Engineer: A single tyrosine stands among the strand residues at the site on our target, a HalOD1 output domain-containing protein from an unclassified Halobaculum.

The target sequence, possibly one domain of that protein, is: MSFPTDDANRRTDESGDPTVVHRGFDWSDTDPIEAIVETLTAATGVSATEIDPLQYSVDYDALDRLVRSSTDRRVAVSFPHGDRVVTVTGAGDVYCAES

The starting nanobody is: QVQLQESGGGLVQAGGSLRLSCAASERSLSDGTMGWFRQGPGKEREFAAAILPSSGTAYYADSVKGRFTISRDNDKNTVYLQMNSLKPDDTAVYYCAANEQPIIGPAIPRHMMEYWGQGTQVTVSS

Structure prediction before any mutation:
Amino acid sequence: MSFPTDDANRRTDESGDPTVVHRGFDWSDTDPIEAIVETLTAATGVSATEIDPLQYSVDYDALDRLVRSSTDRRVAVSFPHGDRVVTVTGAGDVYCAES
Amino acid sequence: QVQLQESGGGLVQAGGSLRLSCAASERSLSDGTMGWFRQGPGKEREFAAAILPSSGTAYYADSVKGRFTISRDNDKNTVYLQMNSLKPDDTAVYYCAANEQPIIGPAIPRHMMEYWGQGTQVTVSS
């Protein structure tokens, strides 16, 4: 039985902007695509099956390679999805901000 | 301590051009991201353009593509925004912004930028 520690890493934007939803993940444990969907559902309230396909917004393979590299924690990738902007970092952060 | 200094704002007729400059006090930004955001009257501050100074790779908001060009100087401490075919809707305070980390993609939300200039006013009259 796992402890739900992943939720403890979730926080609102430190700048106090209420339009930014932030979730933290460990790329060794979670796929970046799953992390993005989870963060979008948290930000929008729309179920995972109702979120528009991410492939319309970003190249999955390129994103995965960029953020999973153990040597590239400095990089962030930002792309629009619907009326929001998604940002994913090599350090495990996912942000969903209204555009 | 990183500081950003904008220059080049002013008043211009619709259809005209302006060139903005932003000088960074630290070379640490040459491996990161530098760019421009703008805030029009009654609007939120929004992304306009960004560049990765090390590679010269640039990104633009849809509203400025084809009209604005971002570039950098040889030392990669200064970035420029060439604004052509200006419209009244381009009237805004233009802010230089930067992050020491590279940010890849066609849109950068404002919360991702660590450092901000004080802004320079651009006014486009009809």

How do they meet?

Analyst: All structures and binding effects here are computed, not measured, and numbering is sequential along each chain. The binder's CDR3 loop runs along a target strand, with P102 and I104 making backbone hydrogen bonds to target A76, and I104 another to target S78. Binder A107 and P109 rest on target V85, while binder H111 and M112 meet that tyrosine, Y95.

Engineer: Binder I103 lies against target A76. What does I103P do?

Analyst: It is expected to hurt, and no reliable pose emerges. Proline probably distorts the backbone between the two residues that pair with the target strand.

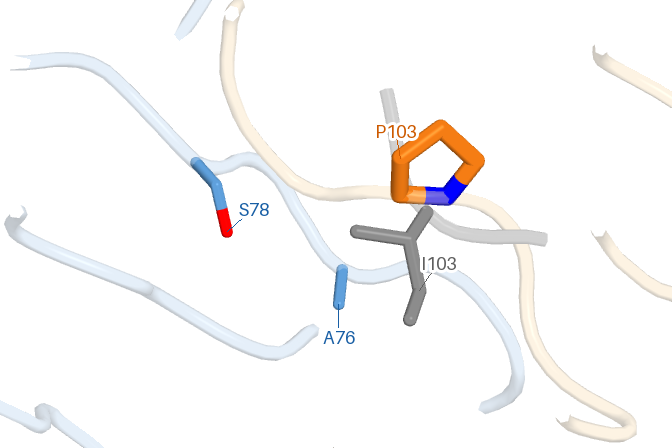
I103P laid onto the earlier pose near target A76 and S78, with the old side chain gray, the new one orange and target residues blue. The close-ups each come from a single predicted structure, whose polar contacts are dashed; the text follows the consensus of the predictions, so the two can differ.

Engineer: Binder G105 only grazes target S78. What about G105D?

Analyst: Predicted binding is reduced, and the binder's placement becomes uncertain. The loop may need glycine's small size or backbone freedom here.

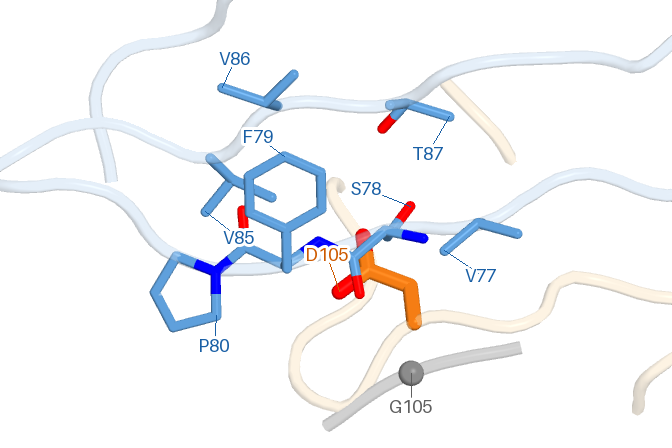
G105D laid onto the earlier pose, near target V77, S78 and F79.

Engineer: And P109T, replacing the binder proline on target V85?

Analyst: That is predicted to be deleterious, so the starting design stays. There is no dependable pose, but the ring plausibly both shapes the loop and covers the valine.

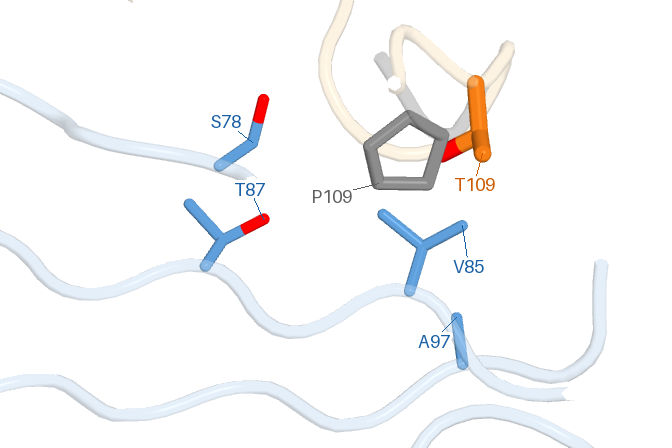
P109T beside target S78, V85 and T87.

Engineer: Binder A107 also touches target V85. How does A107I fare?

Analyst: It is predicted to strengthen binding and is carried forward. Isoleucine reaches target P80 as well as V85, probably burying more nonpolar surface than alanine can.

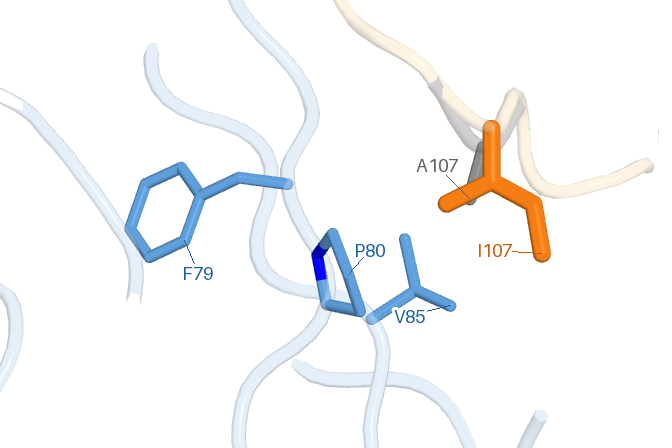
A107I with target F79, P80 and V85.

Engineer: What if G105L and P109V come together, at the binder positions by target S78 and V85?

Analyst: The pair is expected to hurt greatly, leaving no trustworthy pose. Losing both glycine and proline may reshape the loop, though their effects cannot be separated here.

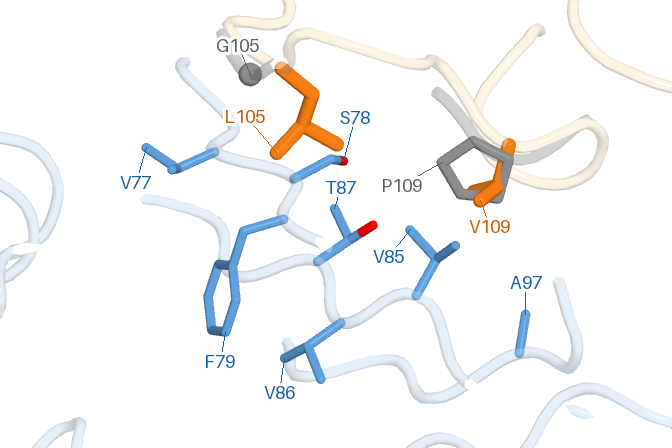
G105L and P109V laid onto the earlier pose, near target S78 and V85.

Engineer: Binder M112 sits against target T87 and Y95. What happens with M112S?

Analyst: Predicted binding is sharply reduced, and the pose is unresolved. Serine is probably too short and polar to replace methionine against the aromatic ring.

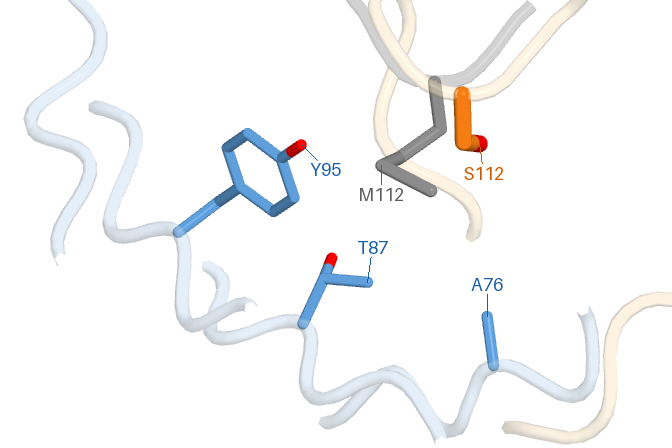
M112S near target A76, T87 and Y95.

Engineer: Take Q101M with P102L. Binder Q101 touches target R74 and hydrogen-bonds to its backbone, while binder P102 touches target V75 and bonds to A76.

Analyst: This variant is predicted to be strongly beneficial and becomes the best design so far. Methionine contacts target R74, V75, A76 and T89. Leucine touches target R73 and V75, keeps the A76 bond and adds a backbone bond to R74. Unlike proline, it has an amide hydrogen to donate, which may extend the strand pairing, but either replacement could contribute.

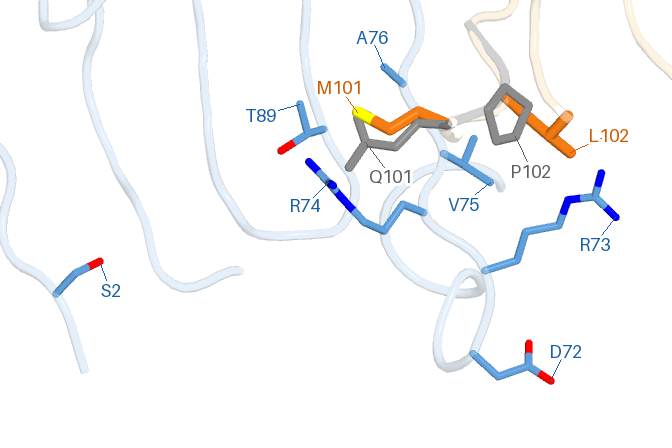
Q101M and P102L with target R73, R74, V75, A76 and T89.

Engineer: How about G105Y with H111S? The glycine skims target S78, and the histidine rests on target V20 and Y95.

Analyst: Together they are predicted to weaken binding severely, with no clear pose. Crowding by the new tyrosine and lost histidine packing are both possible causes.

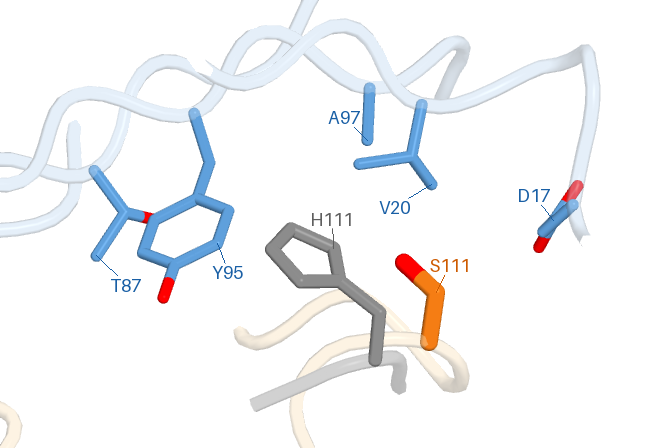
H111S near target V20, T87 and Y95.

Engineer: Binder M101 touches target R74, V75, A76 and T89, and binder I103 touches target A76. What do M101I and I103F do?

Analyst: They are expected to hurt considerably. Both new side chains contact only target A76. Branched isoleucine may lack methionine's reach, although phenylalanine's bulk could also matter.

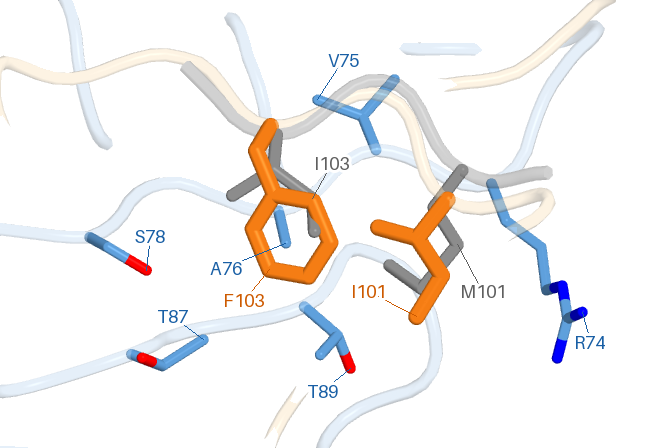
M101I and I103F with target R74, V75, A76 and T89.

Engineer: What of H111R alone, at the binder position against target V20 and Y95?

Analyst: Predicted binding is greatly reduced. Arginine keeps target V20 and forms a salt bridge with target D17, but leaves Y95, and binder M101 loses target V75. The charge pair apparently cannot make up for histidine's fit against the tyrosine.

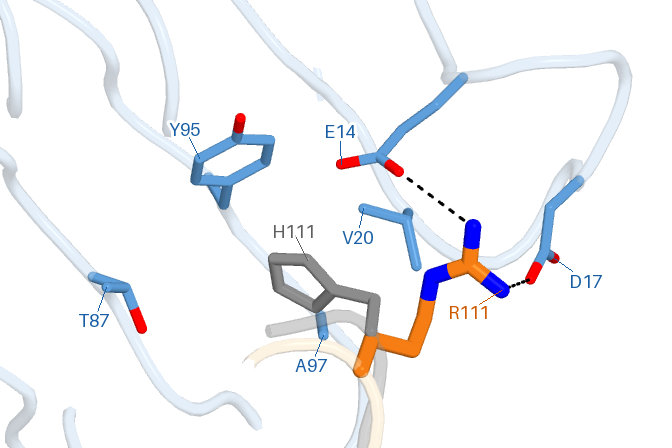
H111R with target D17, V20 and Y95.

Engineer: Binder N99 has no lasting contact with the target. What does N99T do?

Analyst: It is expected to help and joins the best design so far. Threonine makes no steady contact either, but binder E100 gains a backbone hydrogen bond to target R74. Meanwhile, binder M101 loses target V75 and A76, and binder L102 loses target R73. The benefit may be indirect, through the way the loop's base sits.

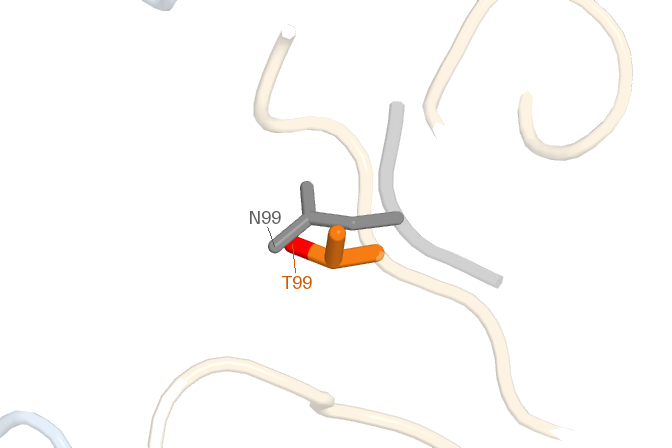
N99T, with no target residue near enough to draw.

Engineer: Consider G32L with I108W. Binder G32, in CDR1, brushes target R74, and binder I108 has no consistent target contact.

Analyst: The combination is predicted to be highly deleterious. Neither new residue engages the target steadily. Binder E100 loses its bond to target R74, and binder L102 and P109 lose target V75 and V85 respectively. The added bulk may displace CDR3.

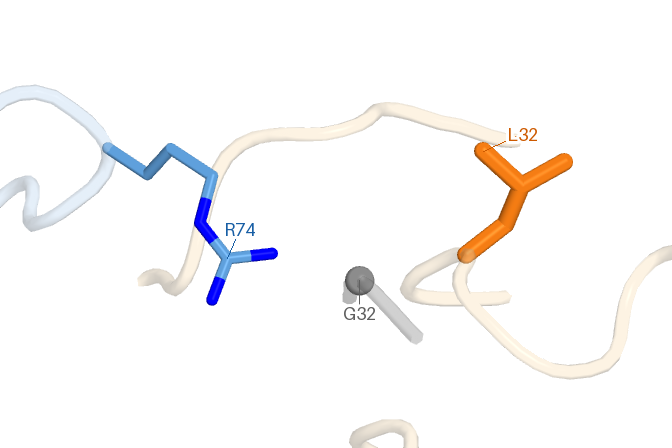
G32L near target R74.

Engineer: And G105M, where the binder's glycine lightly meets target S78?

Analyst: It is predicted to weaken binding markedly. Methionine also just grazes that serine, so the contacts do not explain the result. A backbone shape that favors glycine might.

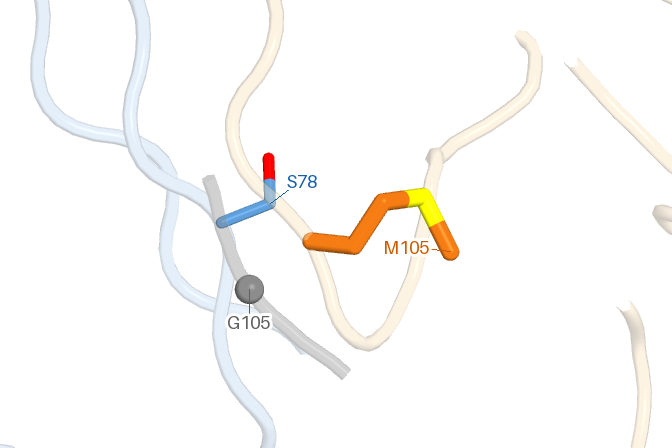
G105M beside target S78.

Engineer: Binder L102 lies against target R74 and V75 and pairs with the backbone of R74 and A76. What does the reversal L102P do?

Analyst: Predicted binding is reduced. Proline keeps only the bond to target A76, although binder M101 and I103 gain contact with that alanine. This suggests that leucine contributes in its own right, through its amide hydrogen, its packing or both.

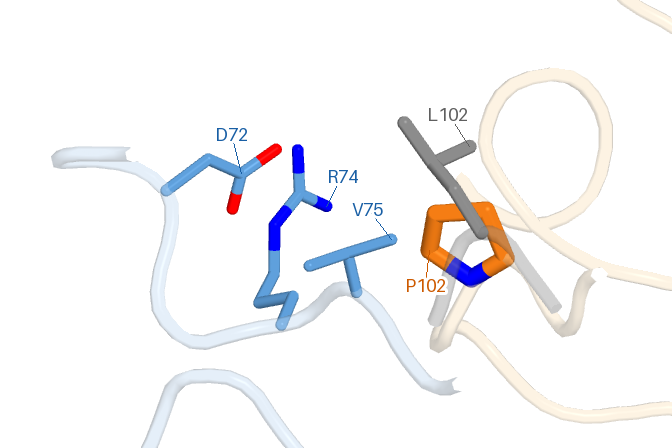
L102P with target D72, R74 and V75.

Engineer: Binder M113 makes no stable target contact. How does M113E fare?

Analyst: It is expected to hurt a great deal. Glutamate makes no stable contact either, yet the pose shifts. Methionine may support the loop from within the nanobody, a role that a charged group would fill poorly.

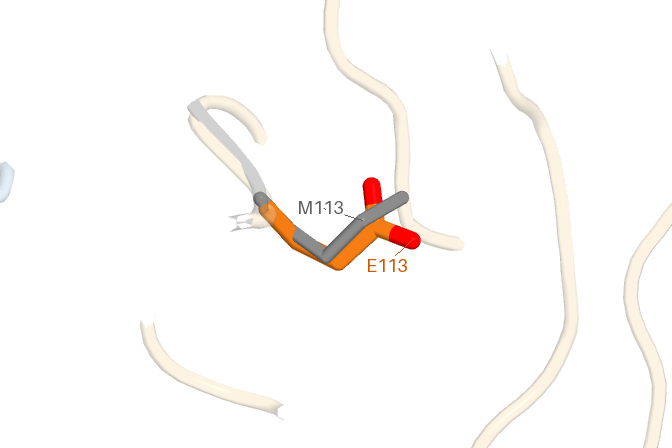
M113E, with no target residue close enough to show.

Engineer: What about G105R, at the binder's glancing contact with target S78?

Analyst: Predicted binding is much reduced, with no convincing pose. Acidic, nonpolar and basic replacements are each disfavored here, which points to a need for glycine itself.

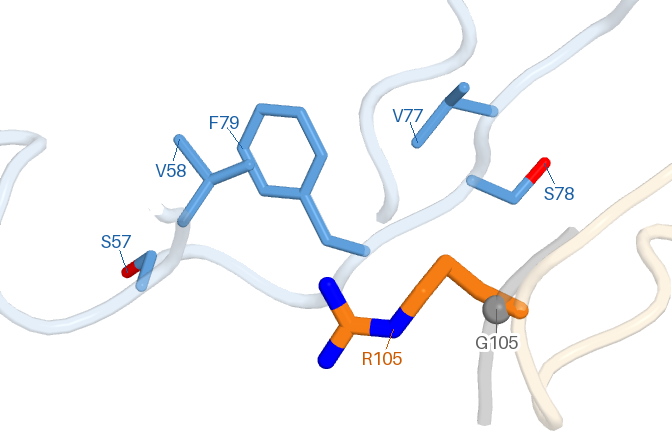
G105R near target V77, S78 and F79.

Engineer: Suppose L102D comes with I108L. Binder L102 contacts target R74, V75 and A76, while binder I108 has no regular target partner.

Analyst: This variant is predicted to be deleterious. Aspartate keeps both backbone bonds but loses the packing, and binder L108 finds no steady partner. Binder I107 gains target S78 and F79, while binder P109 trades target V85 for S78. Lost nonpolar contact is a plausible cause, but neither replacement is isolated.

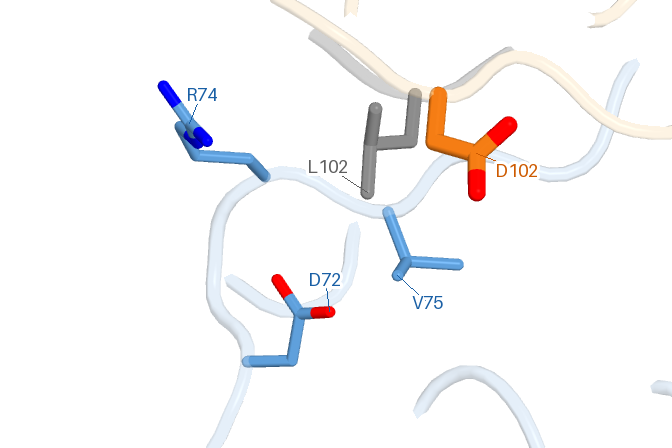
L102D with target D72, R74 and V75.

Engineer: And E100D with L102V? The glutamate has a backbone bond to target R74, and the leucine contacts target R74, V75 and A76.

Analyst: Predicted binding is essentially unchanged, and neither is kept. The backbone bonds persist and valine still touches target V75, suggesting that a smaller nonpolar side chain can serve.

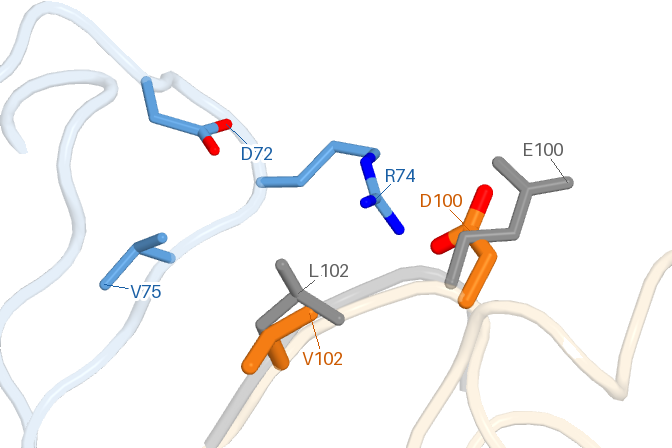
E100D and L102V with target D72, R74 and V75.

Engineer: Binder D31, in CDR1, just reaches target R74. What does D31E do?

Analyst: It is predicted to be about neutral and is not carried forward. Glutamate also only brushes the arginine, and binder L102 loses target V75. The extra length seems to offer little at this edge of the site.

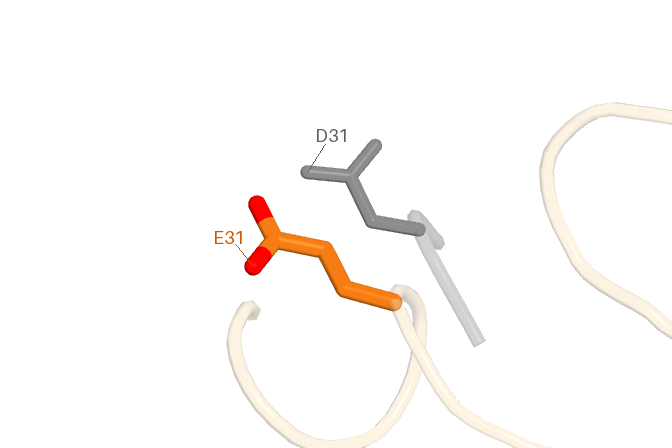
D31E, with no target residue within drawing range.

Engineer: Which design is best overall?

Analyst: The one carrying N99T, Q101M, P102L and A107I. Its predicted binding is greatly improved over the start, and its interface is modelled with confidence.

Its sequence is: QVQLQESGGGLVQAGGSLRLSCAASERSLSDGTMGWFRQGPGKEREFAAAILPSSGTAYYADSVKGRFTISRDNDKNTVYLQMNSLKPDDTAVYYCAATEMLIIGPIIPRHMMEYWGQGTQVTVSS

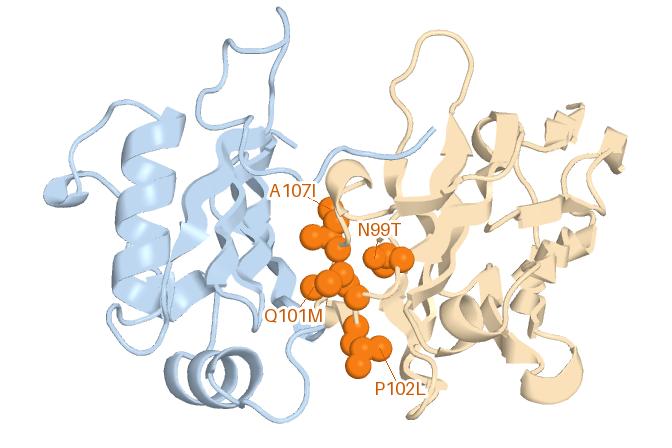
The final complex, with the target pale blue, the binder pale orange and side chains that differ from the start as orange spheres.

Engineer: What does this target want from a binder?

Analyst: The predictions favor a CDR3 that pairs its backbone with target R74, A76 and S78, supported by mostly nonpolar side chains. On the binder, that means methionine at 101 for target R74 and T89, leucine or perhaps valine at 102 for target V75, and isoleucine at 104 for target L66, though no variant probes that position. Binder I107 and P109 cover target V85, while binder H111 and M112 meet target Y95 and its neighbors V20 and T87.

They also favor binder T99, G105 and M113, which probably shape the loop. They argue against proline at binder positions 102 and 103, any of the tested side chains at 105, a short polar residue at 112, an acidic one at 113, and trading the tyrosine contact at 111 for a salt bridge.